User: The target is a DUF4936 domain-containing protein from Rhodocyclales: MAISETGRIHYFIYYRIRAGVDRDDAHANVRAMQAAIAARTRVAGRLMERRGDDATWMEIYESVADPAAFEATLNAETEAHRLADLIEPGSARHLERFVECA
The starting design is a 90-residue minibinder: SVHFAPPENMTGQEFRETLAYSRALLARIQRGNEEVGVVPASFLDQVEQRLDLAEREGSKELVYRMADLLFFLNEMVEREQEEQARRANQ

Here is the predicted structure of the unmutated complex.
């Protein structure tokens, strides 16, 4: 059975970086997490930074065929790499799911 | 730089302003994305549905999340527009 690209899930995950965090260290940490996710799921992540006067970052994971398995790995690796330590207190790591449609 | 009041501090007037700004930004993204195609149109439709939901329910949390997301989506579109303009001038 061929896997259709219609119905695949794309993830946009965004949050604010805690004040005083070394941005190079934070970037390396997120990229290490993304490498671990890619090793387990074969889904390569992207990381974008909001230009301007805030430190909002976005992780992007595209064309996921098995959302349940991917999300389990995403959650496990997010915890293992302590992403909560990078995130501004009182804010959240927002996750948006989008469905690829024809 | 554009900042939106977080949900716990957002007044009713700020909610309406954030919603209006988000709808205007979405429309701008839709026009720019027609040229560059970096965000599937179905994703933009889904964001619009979430803005509609936020308006119906008065959800400050949802409008705040969508405003932040739209800011990033606009940067993606603008970055690609700049890149295409740069290539056209070479």
């Amino acid at each position: 059975m061929a896997i259709s690209e219609t119905g695949r899930i794309h993830y946009f995950i965004y949050y604010r970086i805690r004040a005083g965090v070394d941005r190079d260290d934070a970037h390396a940490n997120v990229r290490a997490m993304q490498a671990a996710i890619a090793a387990r799921t074969r889904v390569a992540g992207r990381l974008m930074e909001r230009r301007g006067d805030d430190a909002t970052w976005m992780e992007i994971y595209e064309s996921v065929a098995d959302p349940a398995a991917f999300e389990a790995t995403l959650n496990a690796e997010t915890e293992a790499h302590r992403l909560a330590d990078l995130i501004e207190p009182g804010s959240a790591r927002h996750l948006e799911r989008f469905v690829e449609c024809a | 730089s554009v900042h939106f009041a977080p949900p716990e501090n957002m007044t009713g007037q700020e909610f309406r302003e954030t919603l209006a700004y988000s709808r205007a930004l979405l429309a701008r993204i839709q026009r720019g994305n027609e040229e560059v195609g970096v965000v599937p149109a179905s994703f933009l439709d889904q964001v619009e549905q979430r803005l509609d939901l936020a308006e119906r329910e008065g959800s400050k949390e949802l409008v705040y999340r969508m405003a932040d997301l739209l800011f990033f989506l606009n940067e993606m579109v603008e970055r690609e527009q700049e890149e295409q303009a740069r290539r056209a001038n070479q």
Where do they meet?

Advisor: The binder's second and third helices lie across the target's strands. There the target presents a largely nonpolar patch that includes F12, Y14, M48, M58, I60 and F98, with acidic E96 on one flank and a basic loop carrying R50 and R51 on the other. The binder has its own R50, in helix 2. All structures and binding effects here are computed rather than measured.

User: Each trial builds on the best design so far, the template. What does the binder replacement R65V do?

Advisor: R65V is predicted to diminish binding sharply. In the template, this helix 3 arginine forms a salt bridge with target E96, rests against H94 and hydrogen-bonds to Y14 through its backbone. The variant has no reliable pose, but a short, neutral valine cannot supply the salt bridge, which may explain the loss.

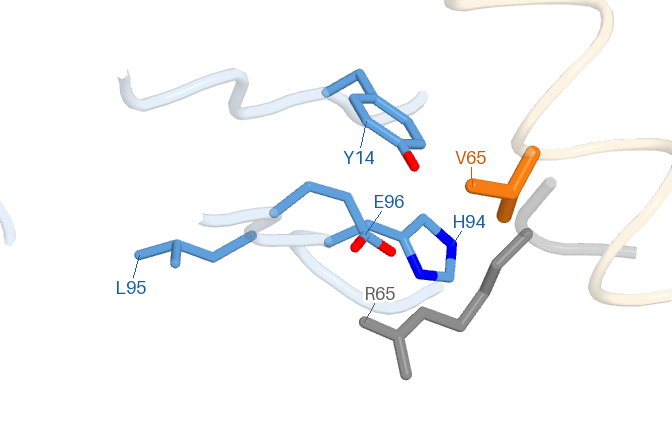
R65V beside target Y14, H94 and E96, with the old side chain gray, the new one orange and target residues blue. Dashes in these pictures mark polar contacts in a single prediction; a bond that most other predictions lack is treated as absent in the text.

User: And L69N/F72I?

Advisor: This pair greatly diminishes predicted binding. Both positions are in helix 3, where L69 covers target F12, Y14 and F98, and F72 meets target R50, T56, W57 and M58. The new contacts are uncertain. A polar asparagine and a smaller isoleucine probably cover this surface poorly, though their effects cannot be separated.

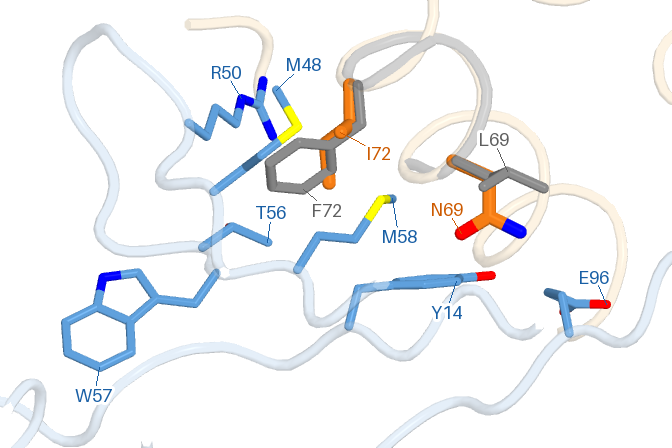
L69N/F72I laid onto the template's pose, near target Y14, R50, W57 and M58.

User: What comes of F43W/Q46A/V47P/L69F?

Advisor: Binding is predicted to diminish steeply. All four original residues touch target F98, and Q46 also hydrogen-bonds to the backbone of target V99. The variant cannot be placed with confidence. Proline may distort helix 2, and the larger rings may crowd the interface, but no single replacement can be blamed.

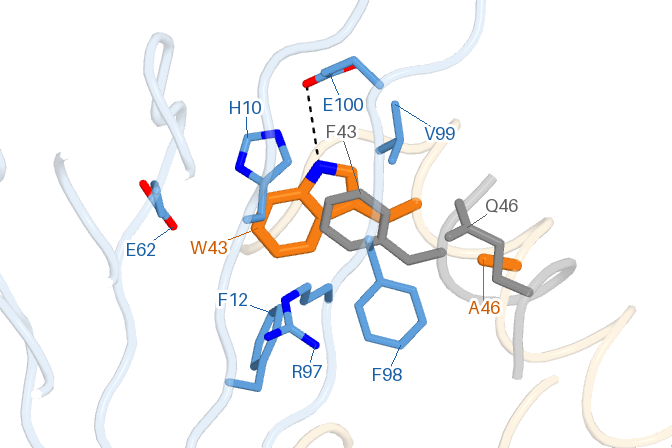
F43W/Q46A from this trial, with target H10, F12, F98 and V99.

User: How about F43Q alone?

Advisor: F43Q is also expected to diminish binding severely. From helix 2, the phenylalanine sits against target H10, F12, F98 and E100. Glutamine's contacts are unresolved, but a polar amide is plausibly a poor partner for this mostly aromatic cluster.

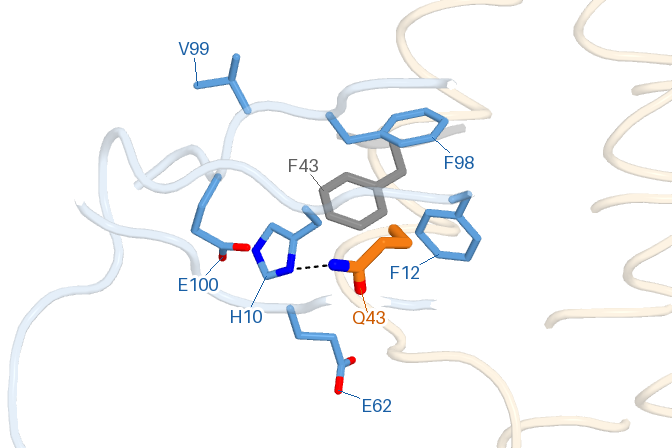
F43Q among target H10, F12, F98 and E100.

User: What does F71Y do?

Advisor: It leaves predicted binding about the same, so the template stays. Either ring leans from helix 3 onto target R50, and the added hydroxyl finds no new partner.

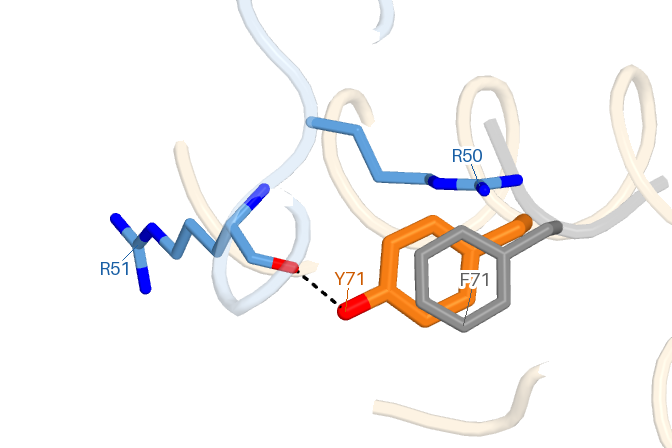
F71Y next to target R50 and R51.

User: And R50Q in the binder?

Advisor: R50Q is predicted to diminish binding. The arginine pairs with target E96, hydrogen-bonds to the backbone of R97 and lies against F98. No dependable pose emerges with glutamine, which is shorter and uncharged and probably cannot fill all those roles.

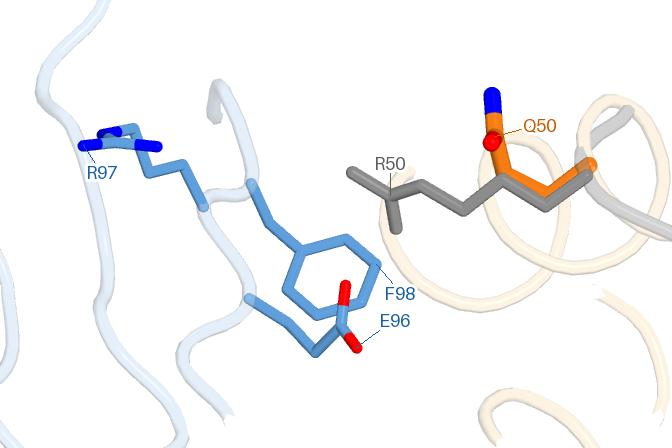
Binder R50Q facing target E96, R97 and F98.

User: What happens with S1N?

Advisor: Predicted binding is essentially unchanged, and S1N is not kept. The serine at the binder's N-terminus has no stable contact, and asparagine only grazes target G52. Binder M66 loses its contact with target E96 at no evident cost.

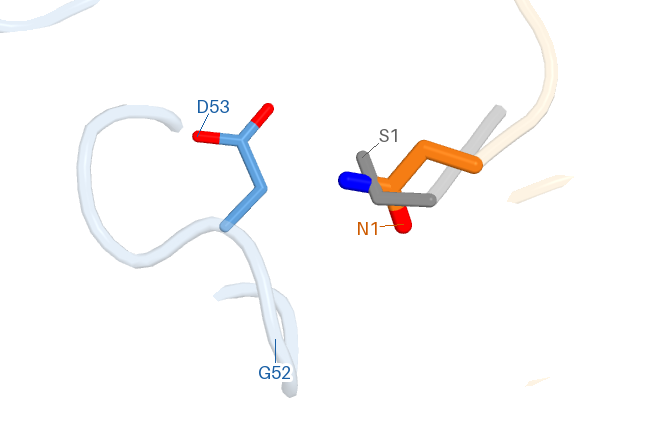
S1N near target G52 and D53.

User: How does M76R fare?

Advisor: It diminishes binding in the predictions. The helix 3 methionine nestles against target F12, M48 and I60. Where arginine would settle is unclear, but putting a charge among these nonpolar side chains is likely to be costly.

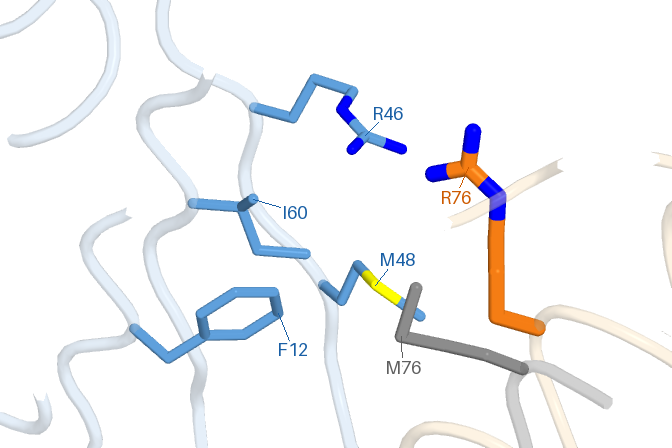
M76R with target F12, R46, M48 and I60.

User: What about E61P/R65L/M66R/E75K?

Advisor: Together they are predicted to diminish binding greatly. In the template's helix 3, E61 brushes target H94, R65 and M66 engage target E96, and E75 meets target R50 and R51. The variant has no trustworthy pose. Losing the R65 salt bridge, facing a basic loop with lysine and putting proline in a helix could each contribute.

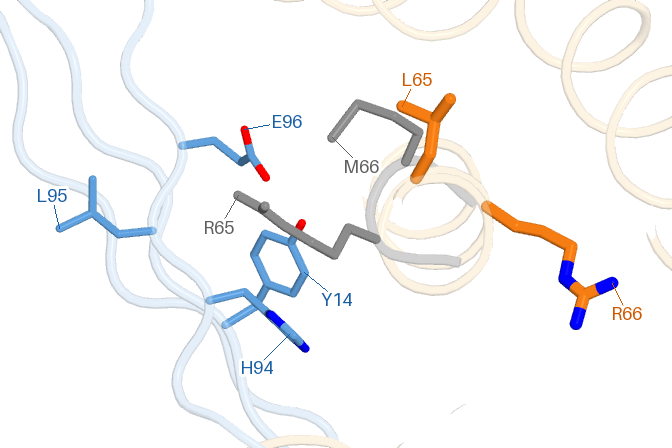
R65L/M66R from this trial, laid onto the template's pose near target Y14, H94 and E96.

User: And F43P/Y64M/R65P/M76H?

Advisor: Modelled binding diminishes sharply again. Y64 only skims target R16, but the other replacements remove the ring against target F12 and F98, the salt bridge to E96 and the methionine against M48 and I60. The new contacts cannot be assigned, and a proline in each contacting helix may compound these losses.

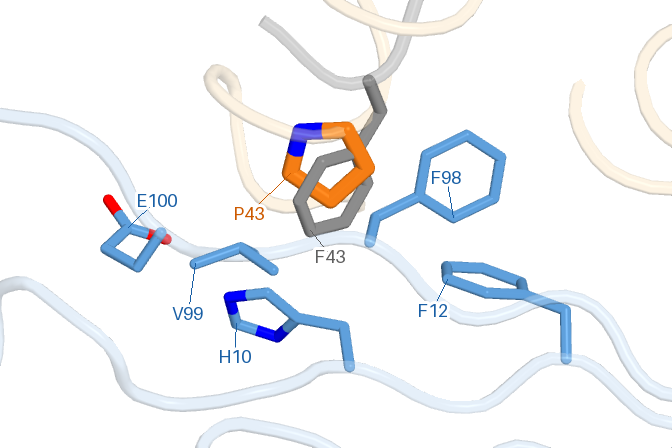
F43P from this trial, beside target H10, F12 and F98.

User: What does F43V do?

Advisor: F43V is predicted to boost binding, and this variant becomes the template. Valine keeps the contacts with target H10, F12 and F98 while giving up E100. Nearby, binder P40 now touches target H10, and binder S42 trades its contact with C101 for a hydrogen bond to E100. Binder R65 no longer rests on target H94. Set beside F43Q, this suggests that the position needs a nonpolar side chain, and that a compact one lets its neighbours settle against the target.

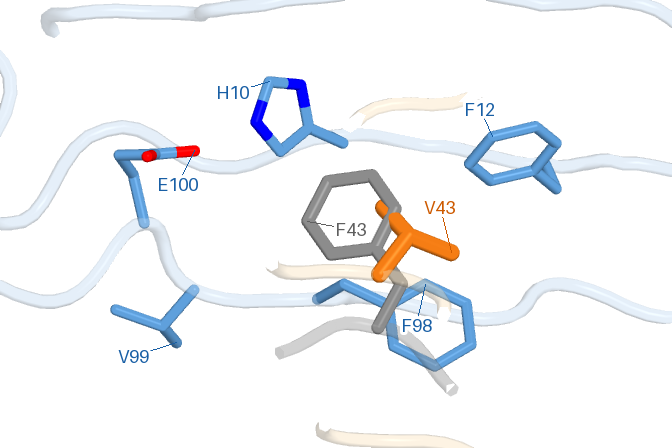
F43V against target H10, F12, F98 and E100.

User: How about F71L?

Advisor: This one boosts predicted binding greatly and joins F43V in the template. Leucine lies against target R50 just as phenylalanine does, while binder R79 gains a hydrogen bond to the backbone of target E49. Leucine may fit beside the loop more easily than either aromatic ring, though the contacts do not fully explain so large an effect.

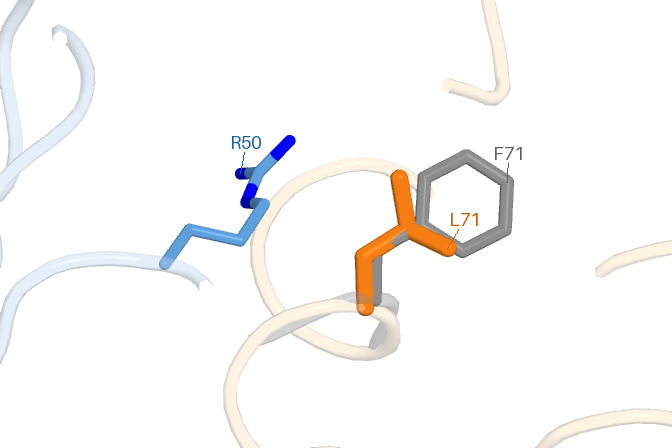
F71L alongside target R50.

User: What is the effect of R50F in the binder?

Advisor: Binding is expected to diminish, so arginine stays. Phenylalanine still touches target F98 but loses the salt bridge to E96 and the hydrogen bond to the R97 backbone. Binder L69 also loses contact with target Y14. Together with R50Q, this suggests that the position benefits from arginine's combination of reach and polar bonding.

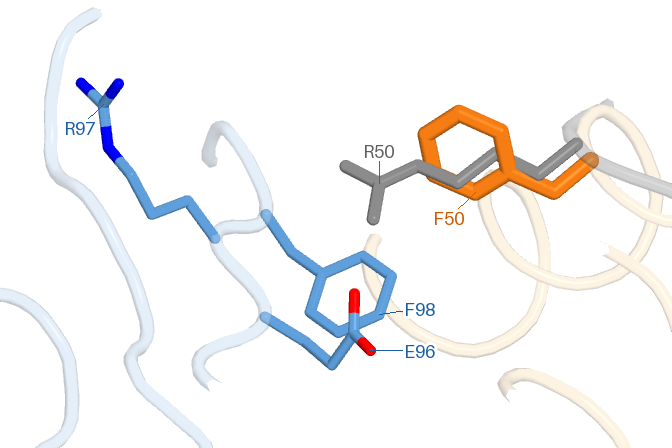
Binder R50F with target E96, R97 and F98.

User: And E75D/R79I?

Advisor: The pair is predicted to boost binding and is carried forward. Both positions in helix 3 face target R51. The template's E75 forms a salt bridge with it, whereas D75 hydrogen-bonds to its backbone and stays in contact. R79I gives up the hydrogen bond to target E49, but replaces a positive charge near R51 with a nonpolar contact. Binder E78 now forms a salt bridge with R51. Relief of charge repulsion is a plausible reason for the gain, although neither replacement is tested alone.

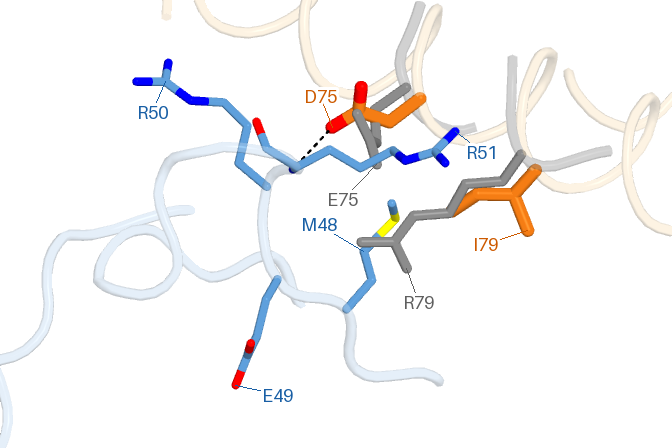
E75D/R79I near target E49, R50 and R51.

User: What comes of R28E/Q30R/D68M/L73F?

Advisor: These boost computed binding, and all four enter the template. Positions 28 and 30, in helix 1, have no lasting target contact before or after. In helix 3, M68 keeps aspartate's contact with target Y14 but loses its salt bridge to target R50, and F73 meets target F12 as leucine does. Binder R65 and L69 gain packing against target E96, while binder R50 loses its salt bridge to that residue. Better nonpolar cover of the target's rings may outweigh the lost charge pairs, but the credit belongs to the set.

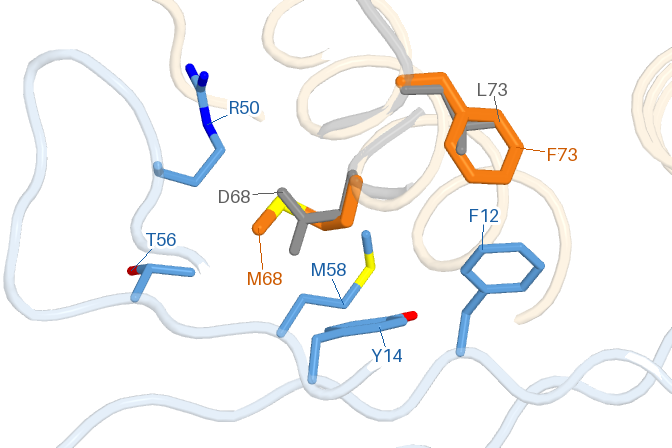
D68M/L73F from this trial, with target F12, Y14 and R50.

User: How does L71F/F72I fare?

Advisor: It is predicted to diminish binding and is not kept. Position 71 touches target R50 either way. F72 spans target Y14, M48, R50, T56, W57 and M58, whereas isoleucine reaches only R50 and M58. Binder D75 also loses a salt bridge to target R50, and new contacts from binder S1 and V2 to the target loop evidently do not compensate. The smaller footprint at 72 probably matters, but this trial also undoes the favorable F71L.

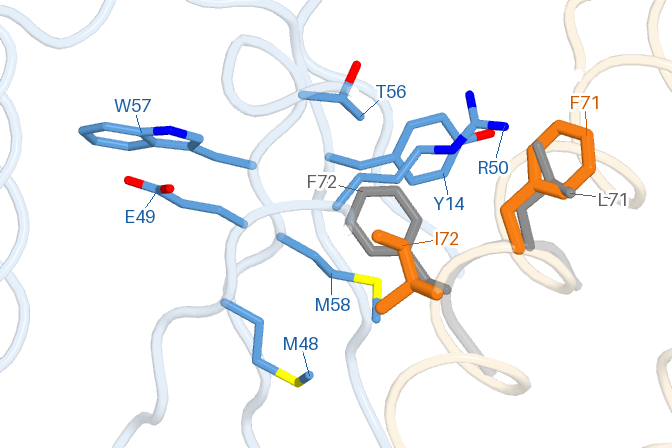
L71F/F72I amid target Y14, M48, R50, T56, W57 and M58.

User: Which design comes out best overall?

Advisor: The one carrying R28E/Q30R/F43V/D68M/L71/L73F/E75D/R79I, where L71 comes from F71L. It has a confidently modelled interface and is predicted to bind far better than the start: SVHFAPPENMTGQEFRETLAYSRALLAEIRRGNEEVGVVPASVLDQVEQRLDLAEREGSKELVYRMAMLLLFFNDMVEIEQEEQARRANQ

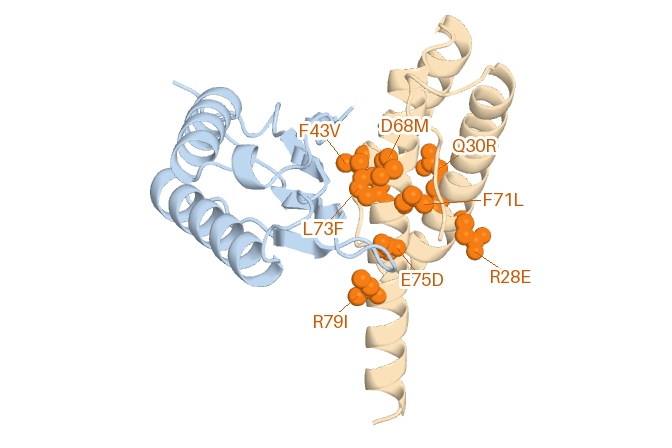
The whole final complex, with the target pale blue, the binder pale orange and side chains that differ from the start as orange spheres.

User: What does this target want from a binder?

Advisor: The predictions favor a nonpolar core over the target's strands. Binder V43, V47, L69 and F73 cover the area around target F12 and F98, M68 meets Y14, M76 meets M48 and I60, and the broad ring of F72 reaches from Y14 to M58. Size matters by position, with valine preferred to phenylalanine at 43 and leucine to an aromatic ring at 71.

Around that core, they favor arginine at binder 65 to pair with target E96, and at binder 50 to reach the R97 backbone. The target's basic loop is met by acidic D75, E78 and E82, with neutral I79 alongside, though these residues are not tested singly.

The predictions argue against glutamine at 43, a positive charge at 76 and the loss of either of those arginines. Helix prolines, a polar residue at 69, a smaller one at 72 and positive charges facing target R51 also look unfavorable, but that evidence comes only from combined replacements.